# Substitutions in a nanobody against a helix-turn-helix protein

Target, a metagenomic helix-turn-helix DNA-binding protein: MTDEVKITRQRGGNHHPLSVRLFILEHLESVGEDYIASMHRAFKDALDRVALEKGRRRRYHKPRYHSFEVKVNMLAREGLVEFTGREEESDRHQFDNWPVKPLRRYYRLK

Starting nanobody, numbered sequentially along the chain: QVQLVETGGGLVQPGGSLRLSCTASGFTFSNKLGTWYRQAPGKQRELVAVIYKPEARANYTDSVRGRFTISRDNTKNMVYLQMNSLKPEDTAVYYCNVGLLKSWGQGTQVTVSS

A model of the two together, with the target as the first chain:
């Protein structure tokens, strides 16, 4: 029996099935430390791999940077991750008109 | 298809202990993290503890650190949560999960009340 109401909504939906917070934790456990933009890129790549594994024709909708950043901050407030104290200048080729490069702030599991 | 079953909940007094168990069926052996969440009435489900696969490292939210211990037995497909020094604010339905997918069992009720 096909659930036609469910099929209609799921056929149009690009909602991803992964926990962003658990991805961050698993990622940091694997790599040791990382900065938010790098983790965000890795998550988006993970979503594409999941879509391929499930045989989906369309990619999942990717969370925006700010939405992802909120999850990192929530984990920090909960005591699960922490800022390492490491900062470095970002790669600035896409921001050449900015006089000071944004800093990459590294996080690790607490 | 993964099925998650939580057991071990109950009614205890403040300062008491409980041990929760999570059984996963349909789970093939893979390197997946184990987690416990809880949800109090009217609140969002919140992460409580994580156990990582490669070295069985565990991590906890600050609210439970030092009181709760997460553990796993991969040969039995089980994840556990030992809860000591329980407080009324620990009252919630507790849920386990394996891996990164948003899939939930029915949970097990923990009530801490005098």

The site centered on a target helix bearing hydrophobic Leu22, Phe23 and Leu25 and acidic Glu26 and Glu29. Nearby lay a loop from His16 to Ser19, a stretch from Glu78 to Leu80, and Leu109 and Lys110. All structures and binding outcomes here came from prediction, and none was measured.

## Round 1: Leu33Tyr and Tyr52Ile

Leu33Tyr with Tyr52Ile was predicted to impair binding severely. In the starting design, CDR1 Leu33 rested against target Glu26, and CDR2 Tyr52 spanned target Leu25, Glu29 and Leu109. The variant could not be placed reliably. Added bulk at 33 or lost ring surface at 52 could have been responsible.

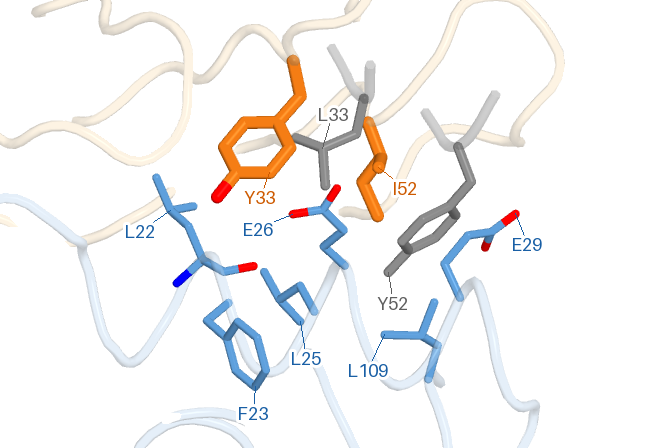
Tyr52Ile and Leu33Tyr near target Leu25, Glu26, Glu29 and Leu109, with old side chains gray, new ones orange and target residues blue. Throughout, dashed lines are the polar contacts of just the one model drawn; a bond that most other predictions lack is treated as absent in the text.

## Round 2: Leu33Phe

Status of Leu33Phe: predicted affinity fell far below the running best. This substitution alone left no trustworthy pose, suggesting that a rigid ring fitted poorly where leucine had met target Glu26.

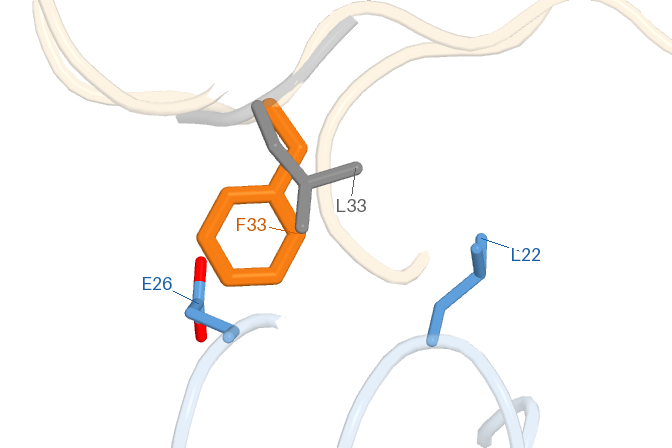
Leu33Phe, laid onto the earlier pose, beside target Leu22 and Glu26.

## Round 3: Leu33Pro and Thr35Ile

Leu33Pro with Thr35Ile was expected to disfavor complex formation strongly. The original CDR1 residues touched target Glu26 and Leu22, respectively, but the new complex was too uncertain to interpret. Proline may have distorted the backbone, though its effect could not be separated from isoleucine's.

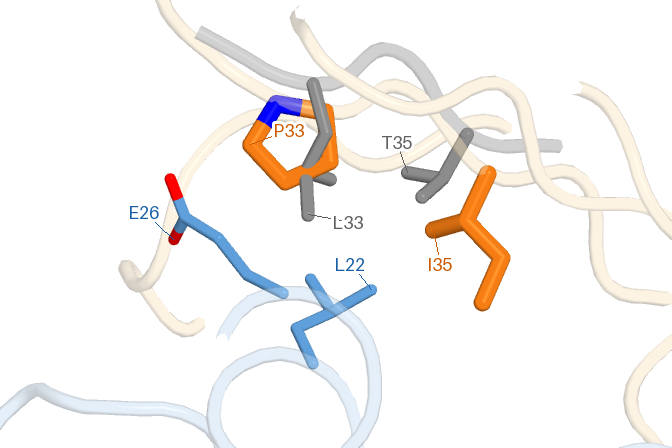
Leu33Pro and Thr35Ile near target Leu22 and Glu26.

## Round 4: Thr35Tyr and Leu101Phe

Thr35Tyr with Leu101Phe made little difference to predicted binding. Tyr35 kept threonine's contact with target Leu22. In CDR3, Phe101 retained target Pro17 and also reached target Leu18, Val50 and Lys54. The wider footprint brought no clear benefit, so the starting design remained the running best.

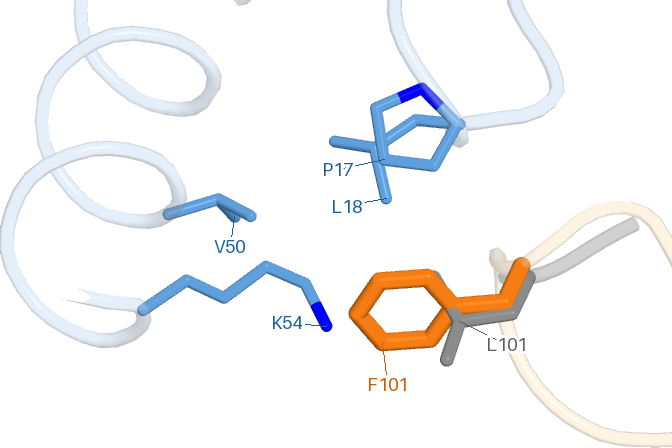
Leu101Phe with target Pro17, Leu18, Val50 and Lys54.

## Round 5: Tyr52Leu, Leu100Phe and Leu101Phe

Status of Tyr52Leu, Leu100Phe and Leu101Phe: predicted affinity dropped sharply, with no dependable pose. CDR3 Leu100 had covered target Leu22 and Phe23 and shared a backbone hydrogen bond with Ser19. Since Phe101 had been tolerated in round 4, losing the ring at 52 or adding one at 100 seemed likelier causes.

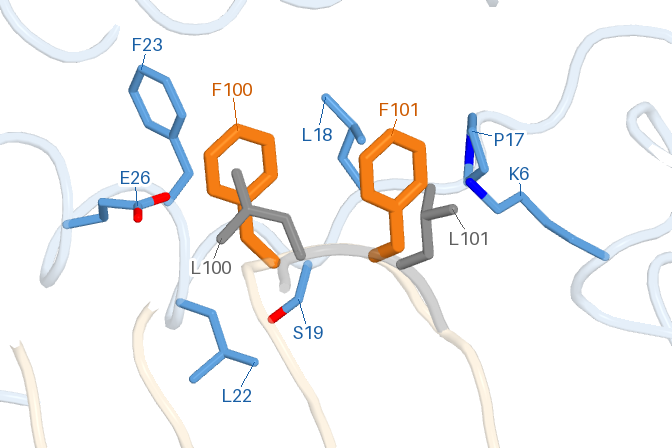
Leu100Phe and Leu101Phe near target Pro17, Leu18, Ser19, Leu22 and Phe23.

## Round 6: Asn59Tyr

Asn59Tyr was predicted to disfavor complex formation. CDR2 Asn59 had both touched target Leu80 and hydrogen-bonded to its backbone. Tyrosine contacted target Arg21 and Leu80 in a different pose, without that bond. A compact polar side chain apparently suited the exposed backbone better.

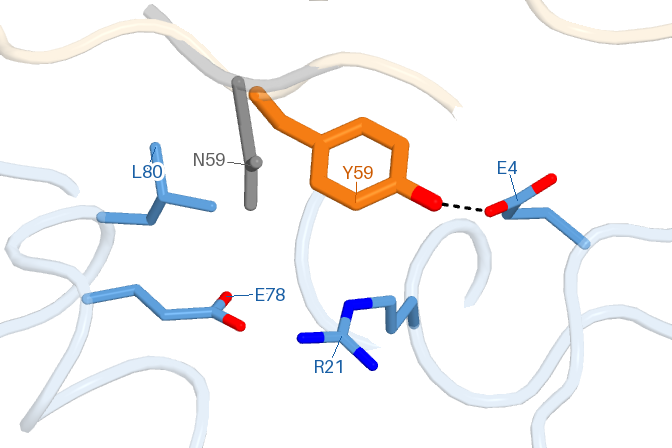
Asn59Tyr near target Arg21, Glu78 and Leu80, with the old binder laid onto the new pose.

## Round 7: Leu33Met, Pro54Lys and Lys102Asn

Leu33Met, Pro54Lys and Lys102Asn together were predicted to improve binding, and this variant became the running best. Flexible Met33 reached target Leu22 and Leu25 as well as Glu26. In CDR2, where Pro54 had made no lasting contact, Lys54 hydrogen-bonded through its backbone to target Glu29. Lysine has a backbone NH to donate, which proline lacks. CDR3 Asn102 kept the backbone bond to target Pro17, lost contact with Leu18 and added a hydrogen bond to the His16 backbone.

The pose also shifted. Binder Lys53 gained contact with target Glu26 and a backbone bond to Glu29, while binder Asn59 switched its bond from the Leu80 backbone to that of Lys110. Framework Leu47 and Thr61 lost target Leu22 and Leu80, respectively. No single substitution could be credited.

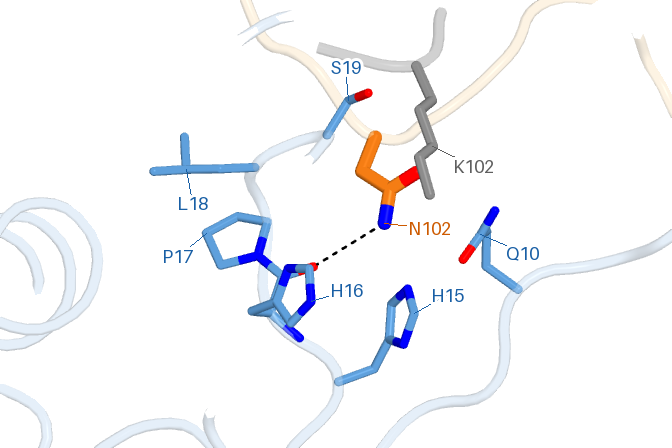
Lys102Asn beside target His16, Pro17, Leu18 and Ser19.

## Round 8: Val50Ser, Asn97Thr and Gly99Val

Status of Val50Ser, Asn97Thr and Gly99Val: predicted affinity was greatly diminished, and the pose was unresolved. CDR2 Val50 had only grazed target Leu80, as CDR3 Asn97 and Gly99 had Leu22. Such light contacts explained little, although replacing glycine might have crowded the interface or strained the loop.

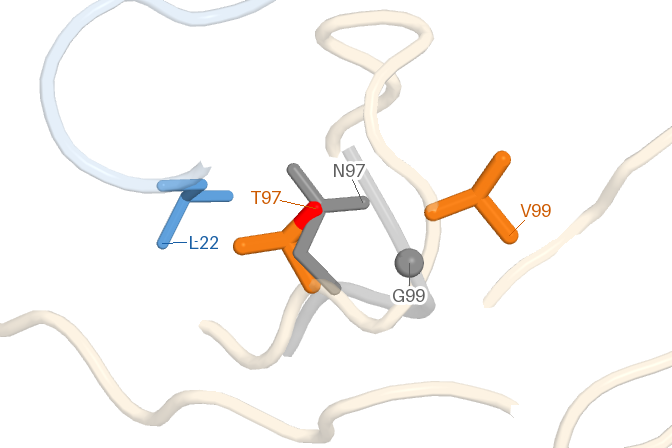
Gly99Val and Asn97Thr near target Leu22.

## Round 9: Arg57Gln and Leu100Phe

Arg57Gln with Leu100Phe left modeled complex formation about unchanged, and neither was kept. CDR2 Gln57 lost arginine's contact with target Leu109. Phe100 preserved leucine's contacts with target Leu18, Leu22, Phe23 and Glu26 and the backbone bond to Ser19, while a shifted pose brought binder Asn97 against Leu22. A ring could evidently fit at 100, which pointed suspicion for round 5 toward Tyr52Leu.

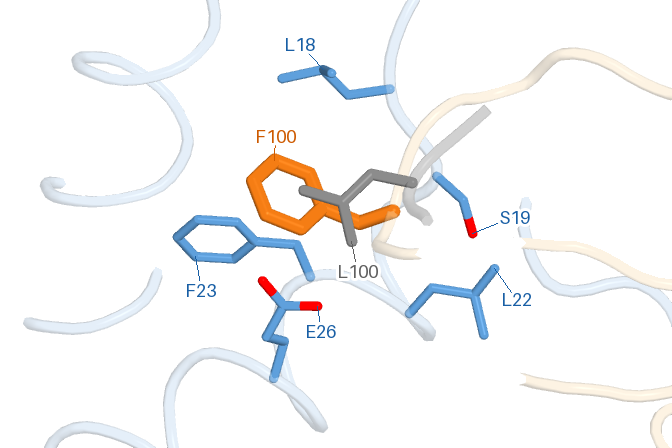
Leu100Phe with target Leu18, Ser19, Leu22, Phe23 and Glu26.

## Round 10: Tyr52Ser, Lys53Arg and Gly99Pro

Tyr52Ser, Lys53Arg and Gly99Pro were predicted to weaken binding greatly, and no convincing complex emerged. Serine offered little surface to replace tyrosine against target Leu25, Glu29 and Leu109. Arginine preserved the charge beside target Glu26 and Glu29, while proline would have stiffened CDR3 near Leu22. The individual effects remained unknown.

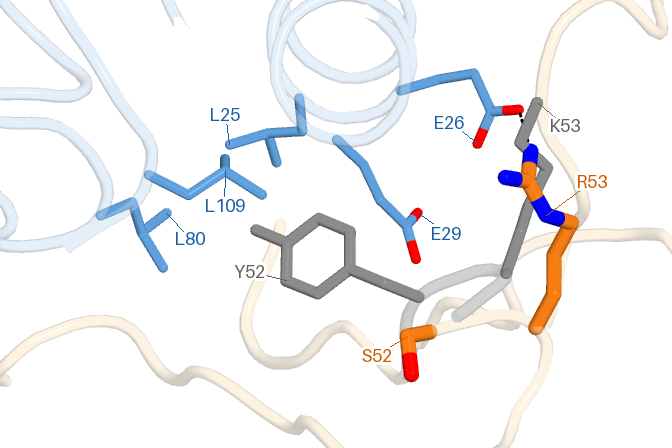
Tyr52Ser and Lys53Arg near target Leu25, Glu26, Glu29 and Leu109.

## Round 11: Leu100Val

Status of Leu100Val: predicted affinity improved, giving a new running best. Valine kept target Leu22, Phe23 and Glu26 and the Ser19 backbone bond, but gave up Leu18. The pose shifted, and binder Lys53 lost contact with target Glu26. These losses did not explain the gain; perhaps the shorter, beta-branched residue seated the loop better.

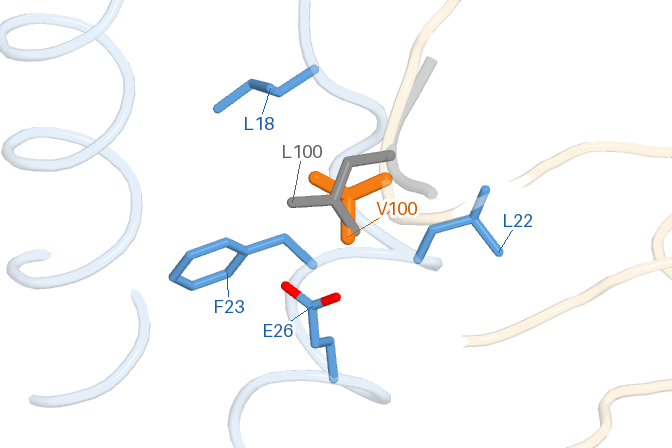
Leu100Val with target Leu18, Leu22, Phe23 and Glu26.

## Round 12: Gly34Met and Leu101Asp

Gly34Met with Leu101Asp was predicted to favor complex formation, and both were carried forward. CDR1 position 34 had no persistent target contact before or after. Leu101 had only brushed target Pro17, Ser19 and Leu22, and Asp101 just skimmed Pro17 and Leu22. The contacts did not account for the improvement.

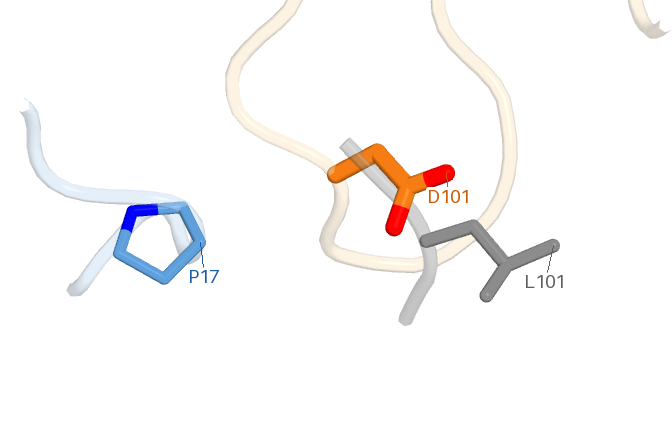
Leu101Asp beside target Pro17.

## Round 13: Thr28Ser

Thr28Ser had little effect on computed binding, and was not kept. Neither side chain at this CDR1 position engaged the target consistently. Neighboring binder Phe27 picked up target Val5, without evident benefit.

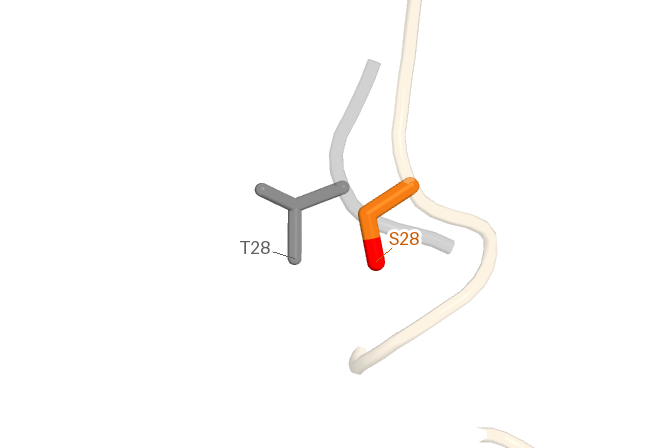
Thr28Ser, with the old binder laid onto the new pose and no target residue close enough to draw.

## Round 14: Thr28Ser and Tyr52Phe

Status of Thr28Ser with Tyr52Phe: predicted affinity diminished versus the running best. Ser28 stayed off the target, and Phe52 retained target Leu25, Glu29 and Leu109 in a shifted pose. Since Thr28Ser alone had been neutral, the missing hydroxyl was a suspect, but the contacts revealed no cause.

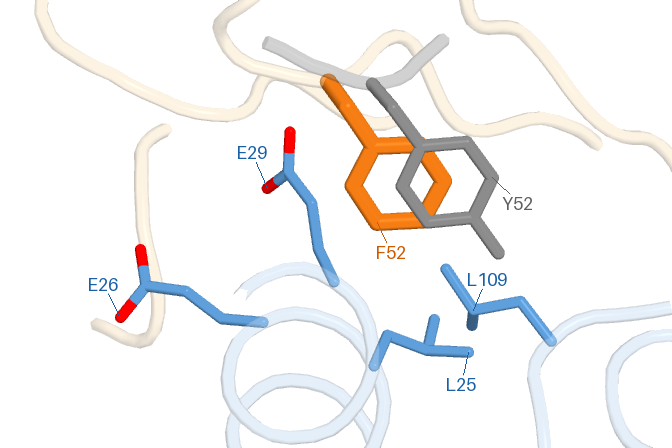
Tyr52Phe with target Leu25, Glu26, Glu29 and Leu109.

## Round 15: Tyr52Leu, Asp101Leu and Asn102Ile

Tyr52Leu, Asp101Leu and Asn102Ile were expected to disfavor complex formation heavily. As the pose shifted, Leu52 kept target Glu29 and Leu109 but lost Leu25. Leu101 settled against target Pro17 and Leu18. Ile102 touched only target Ser19, losing asparagine's Leu18 contact and its bonds to the His16 and Pro17 backbones. Poorer helix coverage and weaker loop anchoring may both have contributed.

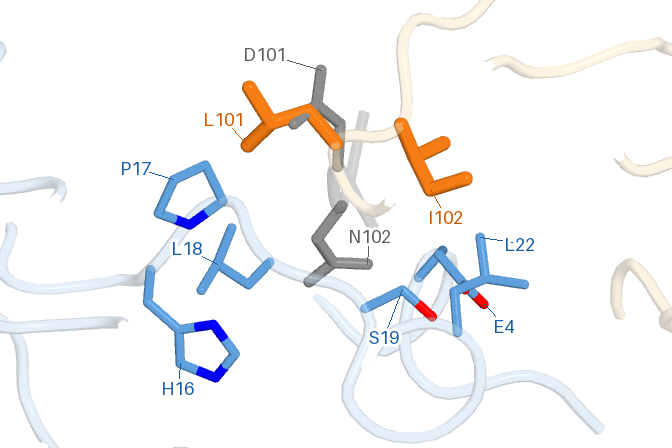
Asn102Ile and Asp101Leu near target His16, Pro17, Leu18 and Ser19.

## Round 16: Phe29Val and Tyr52Phe

Phe29Val with Tyr52Phe left predicted binding much the same, and neither was kept. CDR1 position 29 made no sustained contact with either side chain. Phe52 again covered target Leu25, Glu29 and Leu109, while binder Arg57 gained a hydrogen bond to the target's Lys110 backbone. The hydroxyl thus looked dispensable here, so the loss in round 14 may have depended on context.

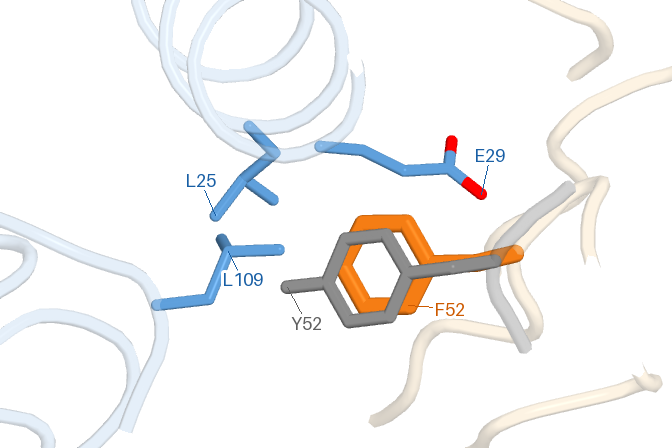
Tyr52Phe with target Leu25, Glu29 and Leu109.

## The overall best design

The round 12 design carried Leu33Met, Gly34Met, Pro54Lys, Leu100Val, Leu101Asp and Lys102Asn. It was predicted to bind far better than the start, with a confidently modeled interface.

Its sequence: QVQLVETGGGLVQPGGSLRLSCTASGFTFSNKMMTWYRQAPGKQRELVAVIYKKEARANYTDSVRGRFTISRDNTKNMVYLQMNSLKPEDTAVYYCNVGVDNSWGQGTQVTVSS

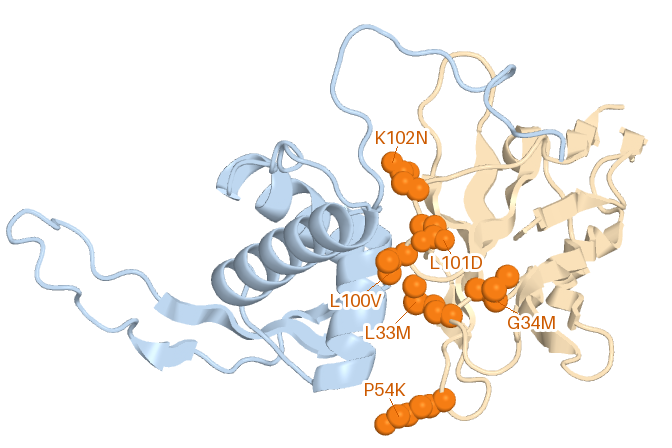
The final complex, with the target pale blue, the binder pale orange and side chains differing from the start as orange spheres.

## What this target wants from a binder

The predictions favored nonpolar cover for the helix around target Leu22. That meant a flexible aliphatic residue such as methionine at binder position 33, valine over leucine at 100, and a ring at 52, preferably tyrosine, across target Leu25, Glu29 and Leu109. Binder Thr35, Tyr37 and Asn97 completed the cover of Leu22.

Around that patch, the favored design relied on backbone hydrogen bonds. Binder Lys53 and Lys54 used their backbones to hold target Glu29, while Val100 and Asn102 bonded to the target's His16 to Ser19 loop. Binder Asn59 bonded to the target backbone at Lys110, and framework Asp62 and Arg65 did so at Glu78 and Gly79.

The predictions argued against phenylalanine at 33 and tyrosine at 59. Variants that removed the ring at 52, replaced Gly99 or put isoleucine at 102 also fared badly, though always alongside other substitutions. Extra hydrophobic contact at 101 showed no predicted advantage, so a larger footprint alone was a poor guide.